A glycine ends the chain of ThiS, a small sulfur carrier in thiamine biosynthesis, closing a tail with almost no side chain for a binder to hold. The target here is ThiS from Eubacteriales, and the binder is an antibody Fv.

Target: MRVIVNGREEILAEGLPLRDFIHSKGLVPEAYVFMLNDRVLARDELDRIFLKENDRLEILRFVGGG

Starting design: VH: QVQLQQSGAELARPGASVKLSCKASGYDFTKSIMQWLKQRPGQGLEWIGAILPYDGSTKFTQKFKDKATLTADKSSTTAYMQLSSLASEDSAVYYCARRHVATPEGVYWGQGTTLTVSS VL: QAVVTQESALTTSPGETVTLTCRSSTGAITEDHDANWVQEKPDHLFTGLIGGTTKRNPGVPARFSGSLIGDKAALIITGAQTEDEAIYFCALVINDTSVFGGGTKLTVL

Predicted complex (target, then binder):
């Protein structure tokens, strides 16, 4: 399936759990904010999210420069 | 247009607390991180911490963990920073600055609030 | 504790290209440091210029650009204007905190 991650297309396994995607990128979830289709995800909902065709995922560090 | 309107100058005595406000407009308040910074003359800029108004989660520079408390009111789109146990070194200009969650280049600054702590 | 170092002062002339640099005591600056550039004008007027190393804030003139050059982050002003006279801060994400440099005072004669 096709997903847009930080403005770039990625081809992912069908129905990939978001948690598995985050781990595959080596990310510690507590350091980041996850936004799915213009909605910021709460910490406790990350485990319930499955990525779908044409999802837009933004991954932003909670702490940014500036 | 993104605008951050900070509360007016504060005069406080040592040992007191003060609550500074930052009224946001022109964007979705819940989809952005609000951060707070301190500027003293000759000291440069220090990052205090940040809040995500969506869920109230916060992060702090270690120095400020016991000094500052960050909150956000989604209904009034206003962020707050409370500074406790005020001392002379807390005299500074304090800024709020907004970052868009999806893009780092969207940092916008408030006009600053001057805090003076004097005996 | 990490230290972010900038030139204390630089002087340029209108129309010249000037490069401001930002260095981290922890090593080479990468995209993961999320370099940001902020302009301070009198009196405490802060304007965000660049985020994510290269991304101009909306409304920031095209003469401002950001990049990585060697181990450093850089702010490049191509064709400096007299109104660009200001203090420029860089900030980096280091150890899950934002760390500011001391600022560069740019004089435009």
């Amino acid at each position: 399936m096709r997903v847009i991650v930080n403005g770039r297309e990625e081809i992912l396994a069908e129905g990939l759990p978001l948690r598995d995607f985050i781990h595959s990128k080596g990310l510690v979830p507590e350091a980041y904010v996850f936004m799915l289709n213009d909605r910021v995800l709460a910490r406790d909902e990350l485990d319930r999210i499955f990525l779908k065709e044409n999802d837009r995922l933004e991954i932003l560090r909670f702490v940014g420069g500036g | 247009q993104v605008q951050l309107q900070q509360s007016g100058a504060e005069l406080a005595r040592p040992g007191a607390s003060v609550k500074l406000s930052c009224k946001a407009s022109g964007y979705d308040f819940t989809k952005s991180i609000m951060q707070w910074l301190k500027q003293r003359p000759g000291q440069g800029l220090e990052w205090i911490g940040a809040i995500l108004p969506y869920d109230g989660s916060t992060k702090f520079t270690q120095k400020f963990k016991d000094k500052a408390t960050l909150t956000a009111d989604k209904s009034s789109t206003t962020a707050y920073m409370q500074l406790s146990s005020l001392a002379s070194e807390d005299s500074a200009v304090y800024y709020c600055a907004r970052r868009h969650v999806a893009t780092p280049e969207g940092v916008y600054w408030g006009q600053g609030t001057t805090l003076t702590v004097s005996s | 504790q990490a230290v972010v170092t900038q030139e204390s002062a630089l002087t340029t002339s209108p129309g010249e290209t000037v490069t401001l640099t930002c260095r981290s005591s922890t090593g080479a600056i990468t995209e993961d440091h999320d370099a940001n550039w902020v302009q301070e004008k009198p009196d405490h007027l802060f304007t965000g210029l660049i985020g994510g190393t290269t991304k101009r804030n909306p409304g920031v003139p095209a003469r401002f650009s950001g990049s990585l050059i060697g181990d450093k982050a850089a702010l490049i002003i191509t064709g400096a204007q007299t109104e660009d006279e200001a203090i420029y801060f860089c900030a980096l994400v280091i150890n899950d905190t934002s760390v500011f440099g001391g600022g560069t005072k740019l004089t435009v004669l």

Every structure and every effect on binding comes from computed models of the complex, not from measurement. Numbering is sequential along each chain. Binder residues carry VH or VL, and unprefixed residues belong to the target.

In the starting model, the tail from Gly64 to Gly66 lies between VH and VL, hydrogen bonded through its backbone. VH covers Phe62 and reaches across to Val33 and Val40. Each variant is compared with the parent, the best design up to that point.

The first variant combines VH K31R with VL A91Y and is predicted to bind far more weakly. In the parent, VH Lys31 in CDR-H1 lies against Met35 and Asp38 and bonds to the Asp38 backbone, while VL Ala91 in CDR-L3 touches Gly65. The variant cannot be placed reliably on the target. Tyrosine may crowd the tail, but the arginine could also be responsible.

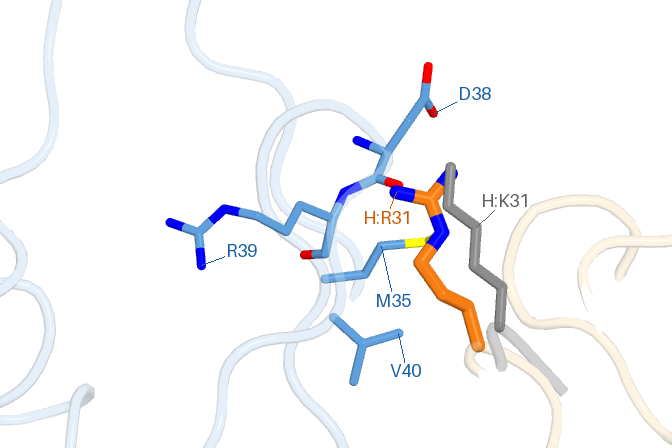
VH K31R laid onto the parent's pose near Met35, Asp38, Arg39 and Val40, with the old side chain gray, the new one orange and target residues blue. These views use one predicted model apiece and draw its polar contacts as dashes; some don't hold up in repeat predictions, and the text doesn't count them.

With VH L52Q and VL A91L, predicted affinity decreases. VH Gln52 in CDR-H2 still meets Val33 and Phe62, but brings a polar amide to a nonpolar surface. VL Leu91 reaches Gly66 as well as Gly65, while VH Gln35 loses its hydrogen bond to Gly66. Either mutation could be costly, though both variants that enlarge VL Ala91 are consistent with limited room beside the tail.

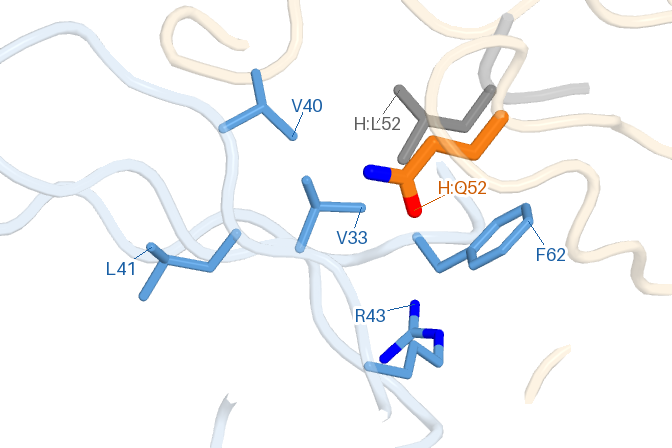
VH L52Q with target residues Val33, Val40, Leu41, Arg43 and Phe62.

VH K59E together with VL N36Q is predicted to bind more weakly. VH Lys59 in CDR-H2 bonds to the Glu30 backbone and rests against Phe62 and Val63. Glutamate cannot donate that hydrogen bond and keeps only the Phe62 contact. In CDR-L1, the longer VL Gln36 still bonds to Gly65 but gives up Gly66, and the tail loses its bonds to VH Gln35 and VL Ser98. Both changes plausibly contribute.

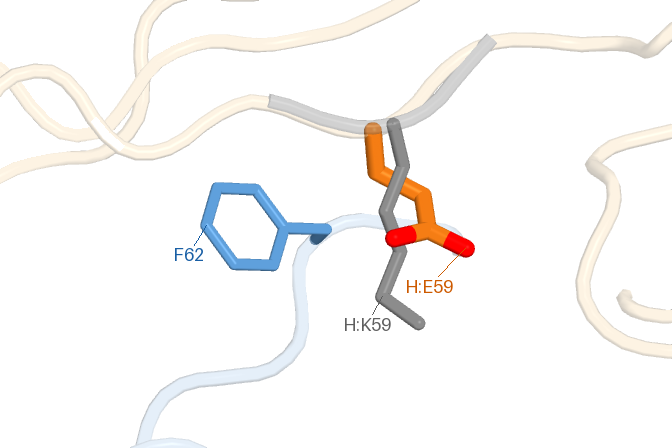
VH K59E beside target Phe62, with the parent laid onto the new pose.

Pairing VH S57A with VH R99Y lowers predicted affinity. VH Ala57 makes fuller contact with Phe62 than the serine does. In CDR-H3, VH Arg99 bonds to the Arg61 backbone and lies along Gly64, whereas tyrosine sits against Gly65 and Gly66 without that bond. The bond from VL Asp34 to Gly65 also disappears, suggesting that the ring disturbs the seating of the tail.

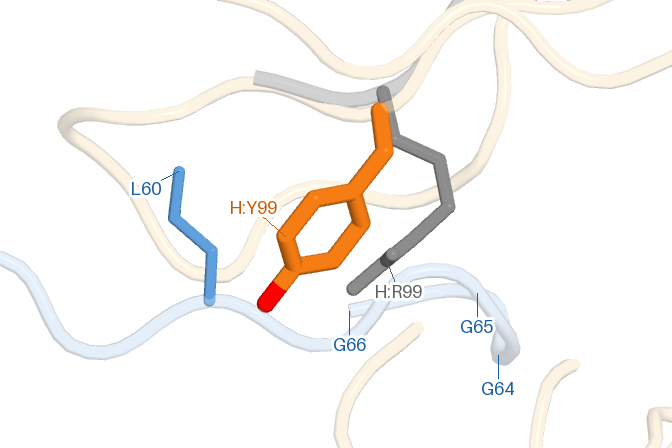
VH R99Y with target Leu60, Gly64, Gly65 and Gly66, the parent laid onto the new pose.

For VH Y54A with VH R99E, predicted affinity is essentially unchanged. VH Tyr54 in CDR-H2 contacts Val40 and bonds to its backbone, while alanine touches Met35 instead. VH Glu99 only grazes the glycines and lacks the bond to Arg61, which now forms a salt bridge with VL Asp34. A gain from one mutation may be masking a loss from the other.

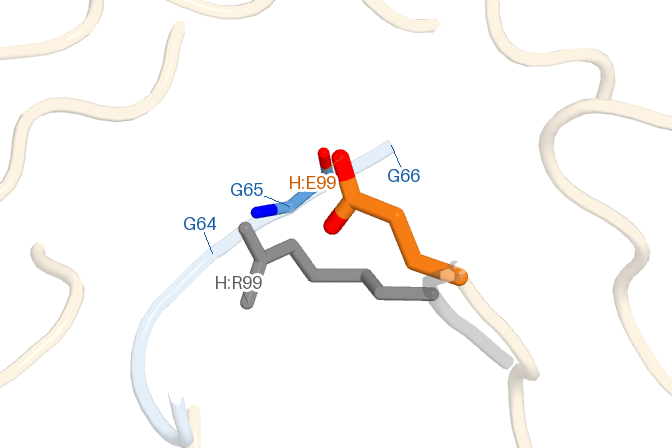
VH R99E near target Gly64, Gly65 and Gly66, with the parent laid onto the new pose.

The variant carrying VH I33F and VL D96K is predicted to bind much more weakly. In the parent, VH Ile33 in CDR-H1 sits against Phe62, and VL Asp96 in CDR-L3 just brushes Val63. No dependable arrangement emerges for the new complex. A rigid ring may not fit where isoleucine meets Phe62, although the charge reversal cannot be excluded as a cause.

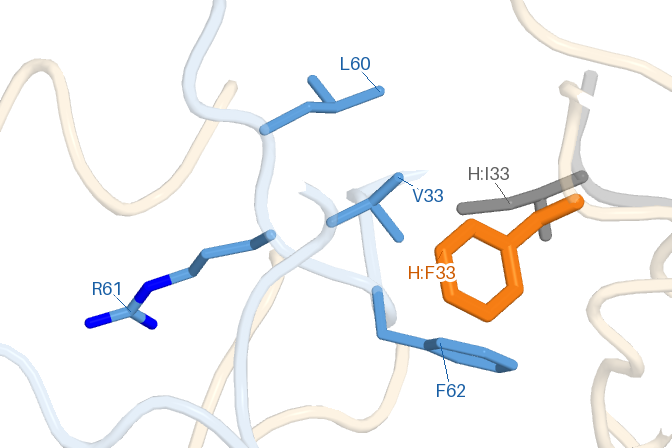
VH I33F laid onto the parent's pose among target Val33, Leu60, Arg61 and Phe62.

With VL H33D and VL T97V, predicted affinity increases, and this variant becomes the parent. Neither histidine nor aspartate at VL 33 contacts the target consistently, and valine at VL 97, like threonine, only skims Val63. The neighboring VL Ser98 gains a hydrogen bond to the Gly66 backbone, while VH Lys31 loses its packing against Asp38. The mutated residues' own contacts do not explain the gain, which may come from subtle changes in loop shape.

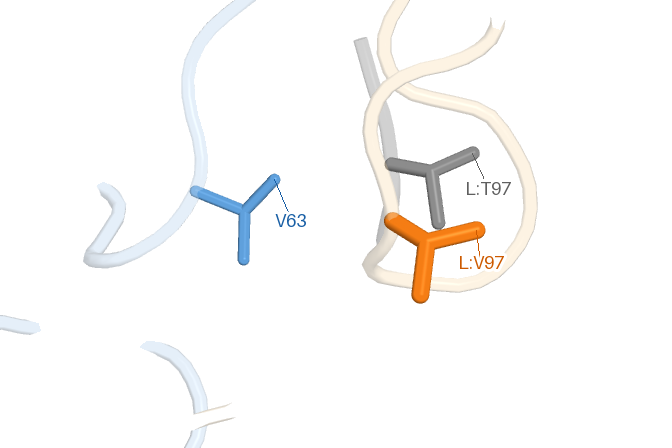
VL T97V beside target Val63.

VL V93M alone is predicted to bind more weakly. The valine in CDR-L3 touches Val63 and Gly64, and methionine extends this to Arg61. Yet VH Arg99 loses its bonds to the Arg61 and Phe62 backbone, and VH Lys59 loses its bond to Glu30. The longer side chain appears to buy its added contact by displacing better interactions.

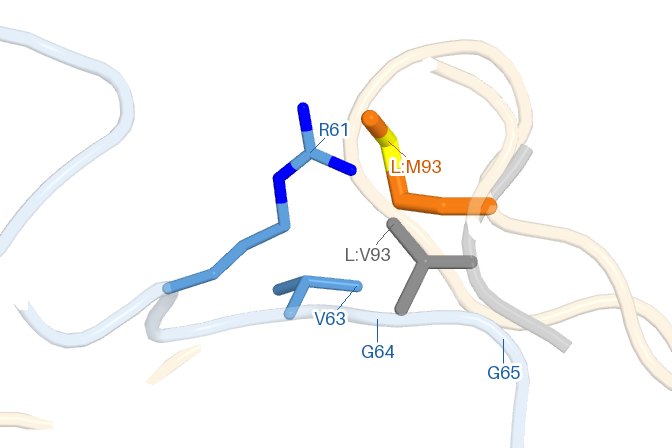
VL V93M with target Arg61, Val63, Gly64 and Gly65.

The single mutation VH Y54V brings a large increase in predicted affinity and is carried forward. In this parent, tyrosine spreads over Val40, Leu41 and Ala42 and bonds to the Val40 backbone. Valine keeps only the contacts with Val40 and Ala42, and VH Leu52 now reaches Val40 too. A compact nonpolar side chain probably lets CDR-H2 settle more snugly on this patch. The gain comes despite losing the tyrosine's hydrogen bond and the one from VL Asn36 to Gly65.

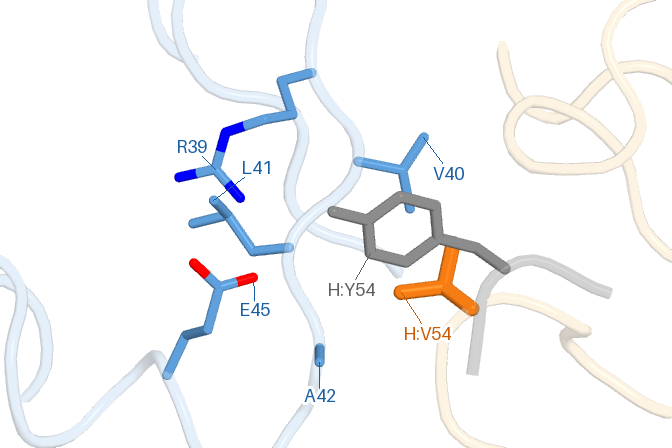
VH Y54V with target Arg39, Val40, Leu41, Ala42 and Glu45.

VH A50L leaves predicted affinity about where it is, so the parent stays. Alanine in CDR-H2 hardly reaches Phe62, while leucine contacts both Phe62 and Val63. However, VH Trp47 and VH Lys59 lose contact with Val63, and the VH Gln35 bond moves from Gly66 to Gly65. Leucine seems merely to take over surface that its neighbors already cover.

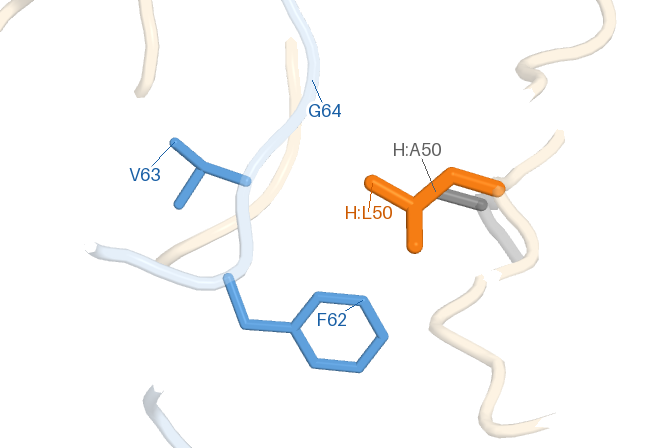
VH A50L with target Phe62, Val63 and Gly64.

Combining VL V93A and VL D96L gives a variant predicted to bind more tightly, and both mutations are kept. VL Ala93 releases Val63 but retains Gly64. VL Leu96 makes a nonpolar contact with Ala31, which the aspartate scarcely reaches. VL Asp34 now lies against Arg61, and VL Ser98 bonds to Gly64. More room for the tail would fit the earlier methionine result, but the leucine may matter just as much.

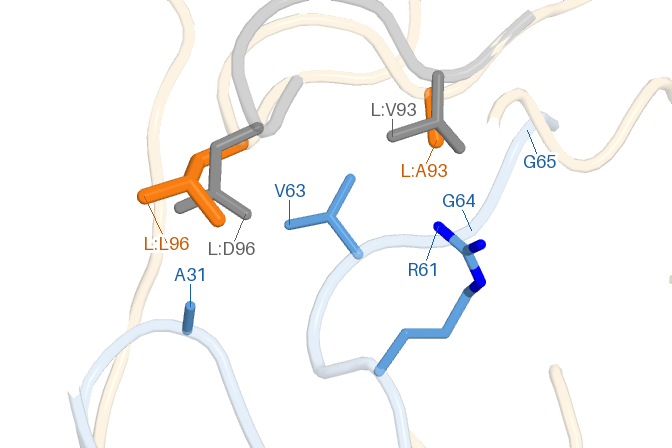
VL V93A and VL D96L with target Ala31, Arg61, Val63, Gly64 and Gly65.

Predicted affinity falls steeply with VH S57L and VH V101M. VH Leu57 presses against Arg43 and Phe62, which serine only approaches. In CDR-H3, VH Met101 keeps the valine's contacts with Val33 and Leu60 and adds Val40, while VH Leu52 loses Val40. The added bulk may disrupt an already close fit, though the contacts do little to explain so large a drop or to assign it to either mutation.

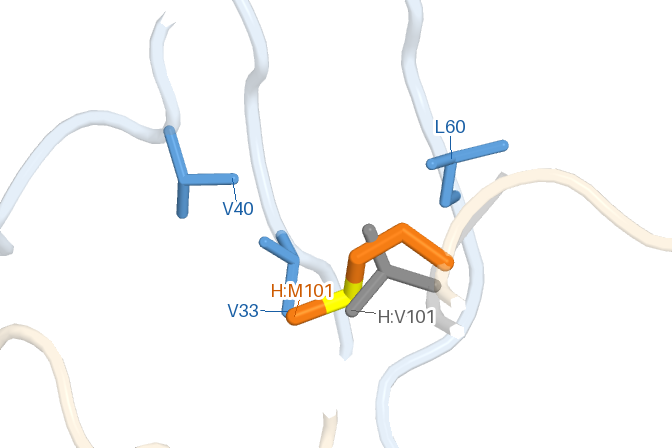
VH V101M with target Val33, Val40 and Leu60.

VH R99Y, this time alone, is predicted to bind far more weakly. Arginine bonds to the backbone of Arg61 and Phe62. Tyrosine bonds to Phe62 and Gly64 instead and still lies against Gly64, but VH Gln35 loses Gly66, VL Asp34 loses Arg61 and VL Ala93 loses Gly64. As in the earlier tyrosine variant, the ring seems to unsettle the contacts around the tail.

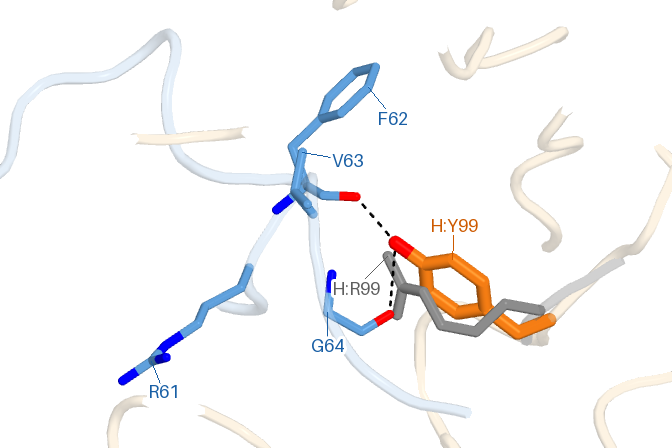
VH R99Y with target Arg61, Phe62, Val63 and Gly64.

VH D55I with VL D32Y causes a large decrease in predicted affinity. VH Asp55 in CDR-H2 contacts Ala42 and Arg43 and bonds to the Arg43 backbone. Isoleucine cannot make that side-chain bond and only skirts Val40, Leu41 and Ala42. In CDR-L1, the backbone of VL Asp32 bonds to Arg61, which tyrosine leaves almost untouched. Each mutation removes an acid near a target arginine, so either could account for the loss.

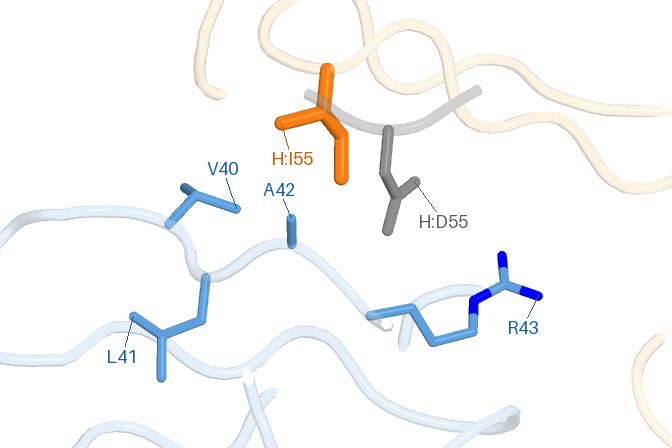
VH D55I with target Val40, Leu41, Ala42 and Arg43.

On its own, VH R99Q is predicted to bind much more weakly. Glutamine bonds to the backbone of Arg61 and Val63, but loses the arginine's hold on Phe62 and Gly64, and the binder shifts on the target. VH Lys31 gains a salt bridge with Asp38, while VH Gln35 loses Gly66 and VH Leu52 loses Val40. Arginine's reach and multiple donors probably suit this backbone best. The neutral glutamate variant may have been offset by shrinking VH Tyr54 at the same time.

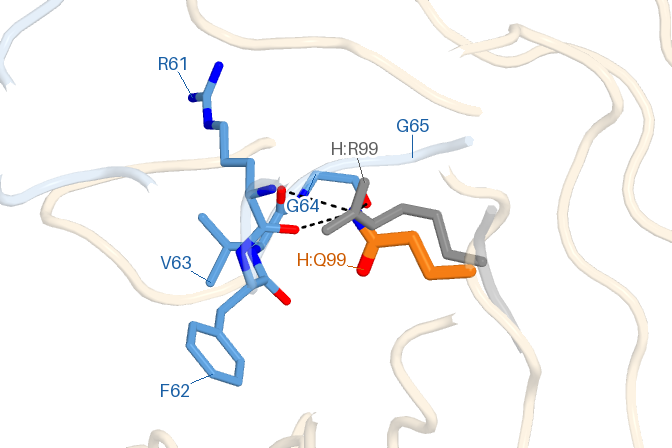
VH R99Q with target Arg61, Phe62, Val63, Gly64 and Gly65, the parent laid onto the new pose.

With VH V54S and VL D34E, predicted affinity decreases sharply. VH Ser54 keeps Val40 but loses Ala42, offering a hydroxyl to a nonpolar patch. VL Glu34 in CDR-L1 gains a salt bridge with Arg61 and now bonds to Gly65 through its own backbone, while VL Ser98 loses its bond to Gly64. The salt bridge does not rescue the pair, and the two effects cannot be separated.

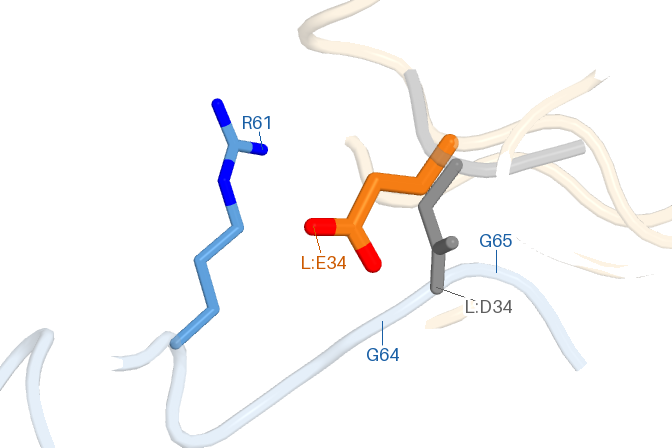
VL D34E with target Arg61, Gly64 and Gly65.

The best design overall carries VH Y54V and VL H33D, V93A, D96L and T97V. It is predicted to bind far more tightly than the starting design, with a confidently modelled interface.

Final design: VH: QVQLQQSGAELARPGASVKLSCKASGYDFTKSIMQWLKQRPGQGLEWIGAILPVDGSTKFTQKFKDKATLTADKSSTTAYMQLSSLASEDSAVYYCARRHVATPEGVYWGQGTTLTVSS VL: QAVVTQESALTTSPGETVTLTCRSSTGAITEDDDANWVQEKPDHLFTGLIGGTTKRNPGVPARFSGSLIGDKAALIITGAQTEDEAIYFCALAINLVSVFGGGTKLTVL

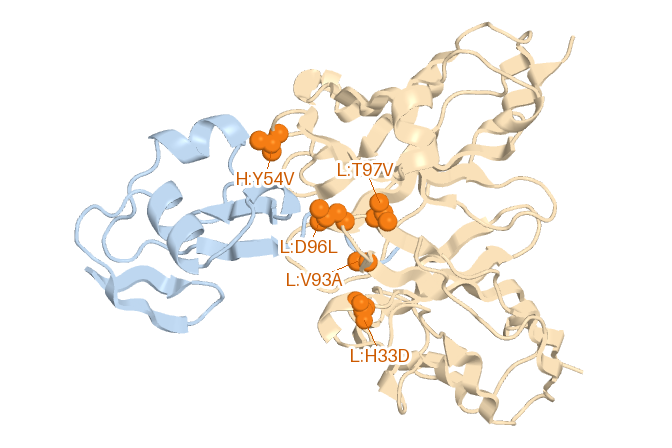
The final complex, with the target pale blue, the binder pale orange and side chains that differ from the start as orange spheres.

Against ThiS, the predictions favor a binder that holds the backbone from Arg61 to Gly66 with well-placed polar groups. Arginine at VH 99 has the clearest support, since both single replacements greatly reduce predicted affinity. VH Gln35, VL Asp34 and VL Ser98 bond to the glycines, and small residues at VL 91 and 93 appear to leave them room.

Beside the tail, the models favor aliphatic side chains of modest size: VH Ile33 and Leu52 against Phe62, VH Val101 against Val33 and Leu60, VL Leu96 against Ala31, and above all VH Val54 against Val40 and Ala42. At the edges, VH Lys59 by Glu30, VH Asp55 by Arg43 and VL Asp32 by Arg61 look worth keeping, although each is changed only as part of a pair. The predictions argue against bulk beside the glycines, polar groups on the nonpolar patch, and extra contacts that cost the tail its hydrogen bonds.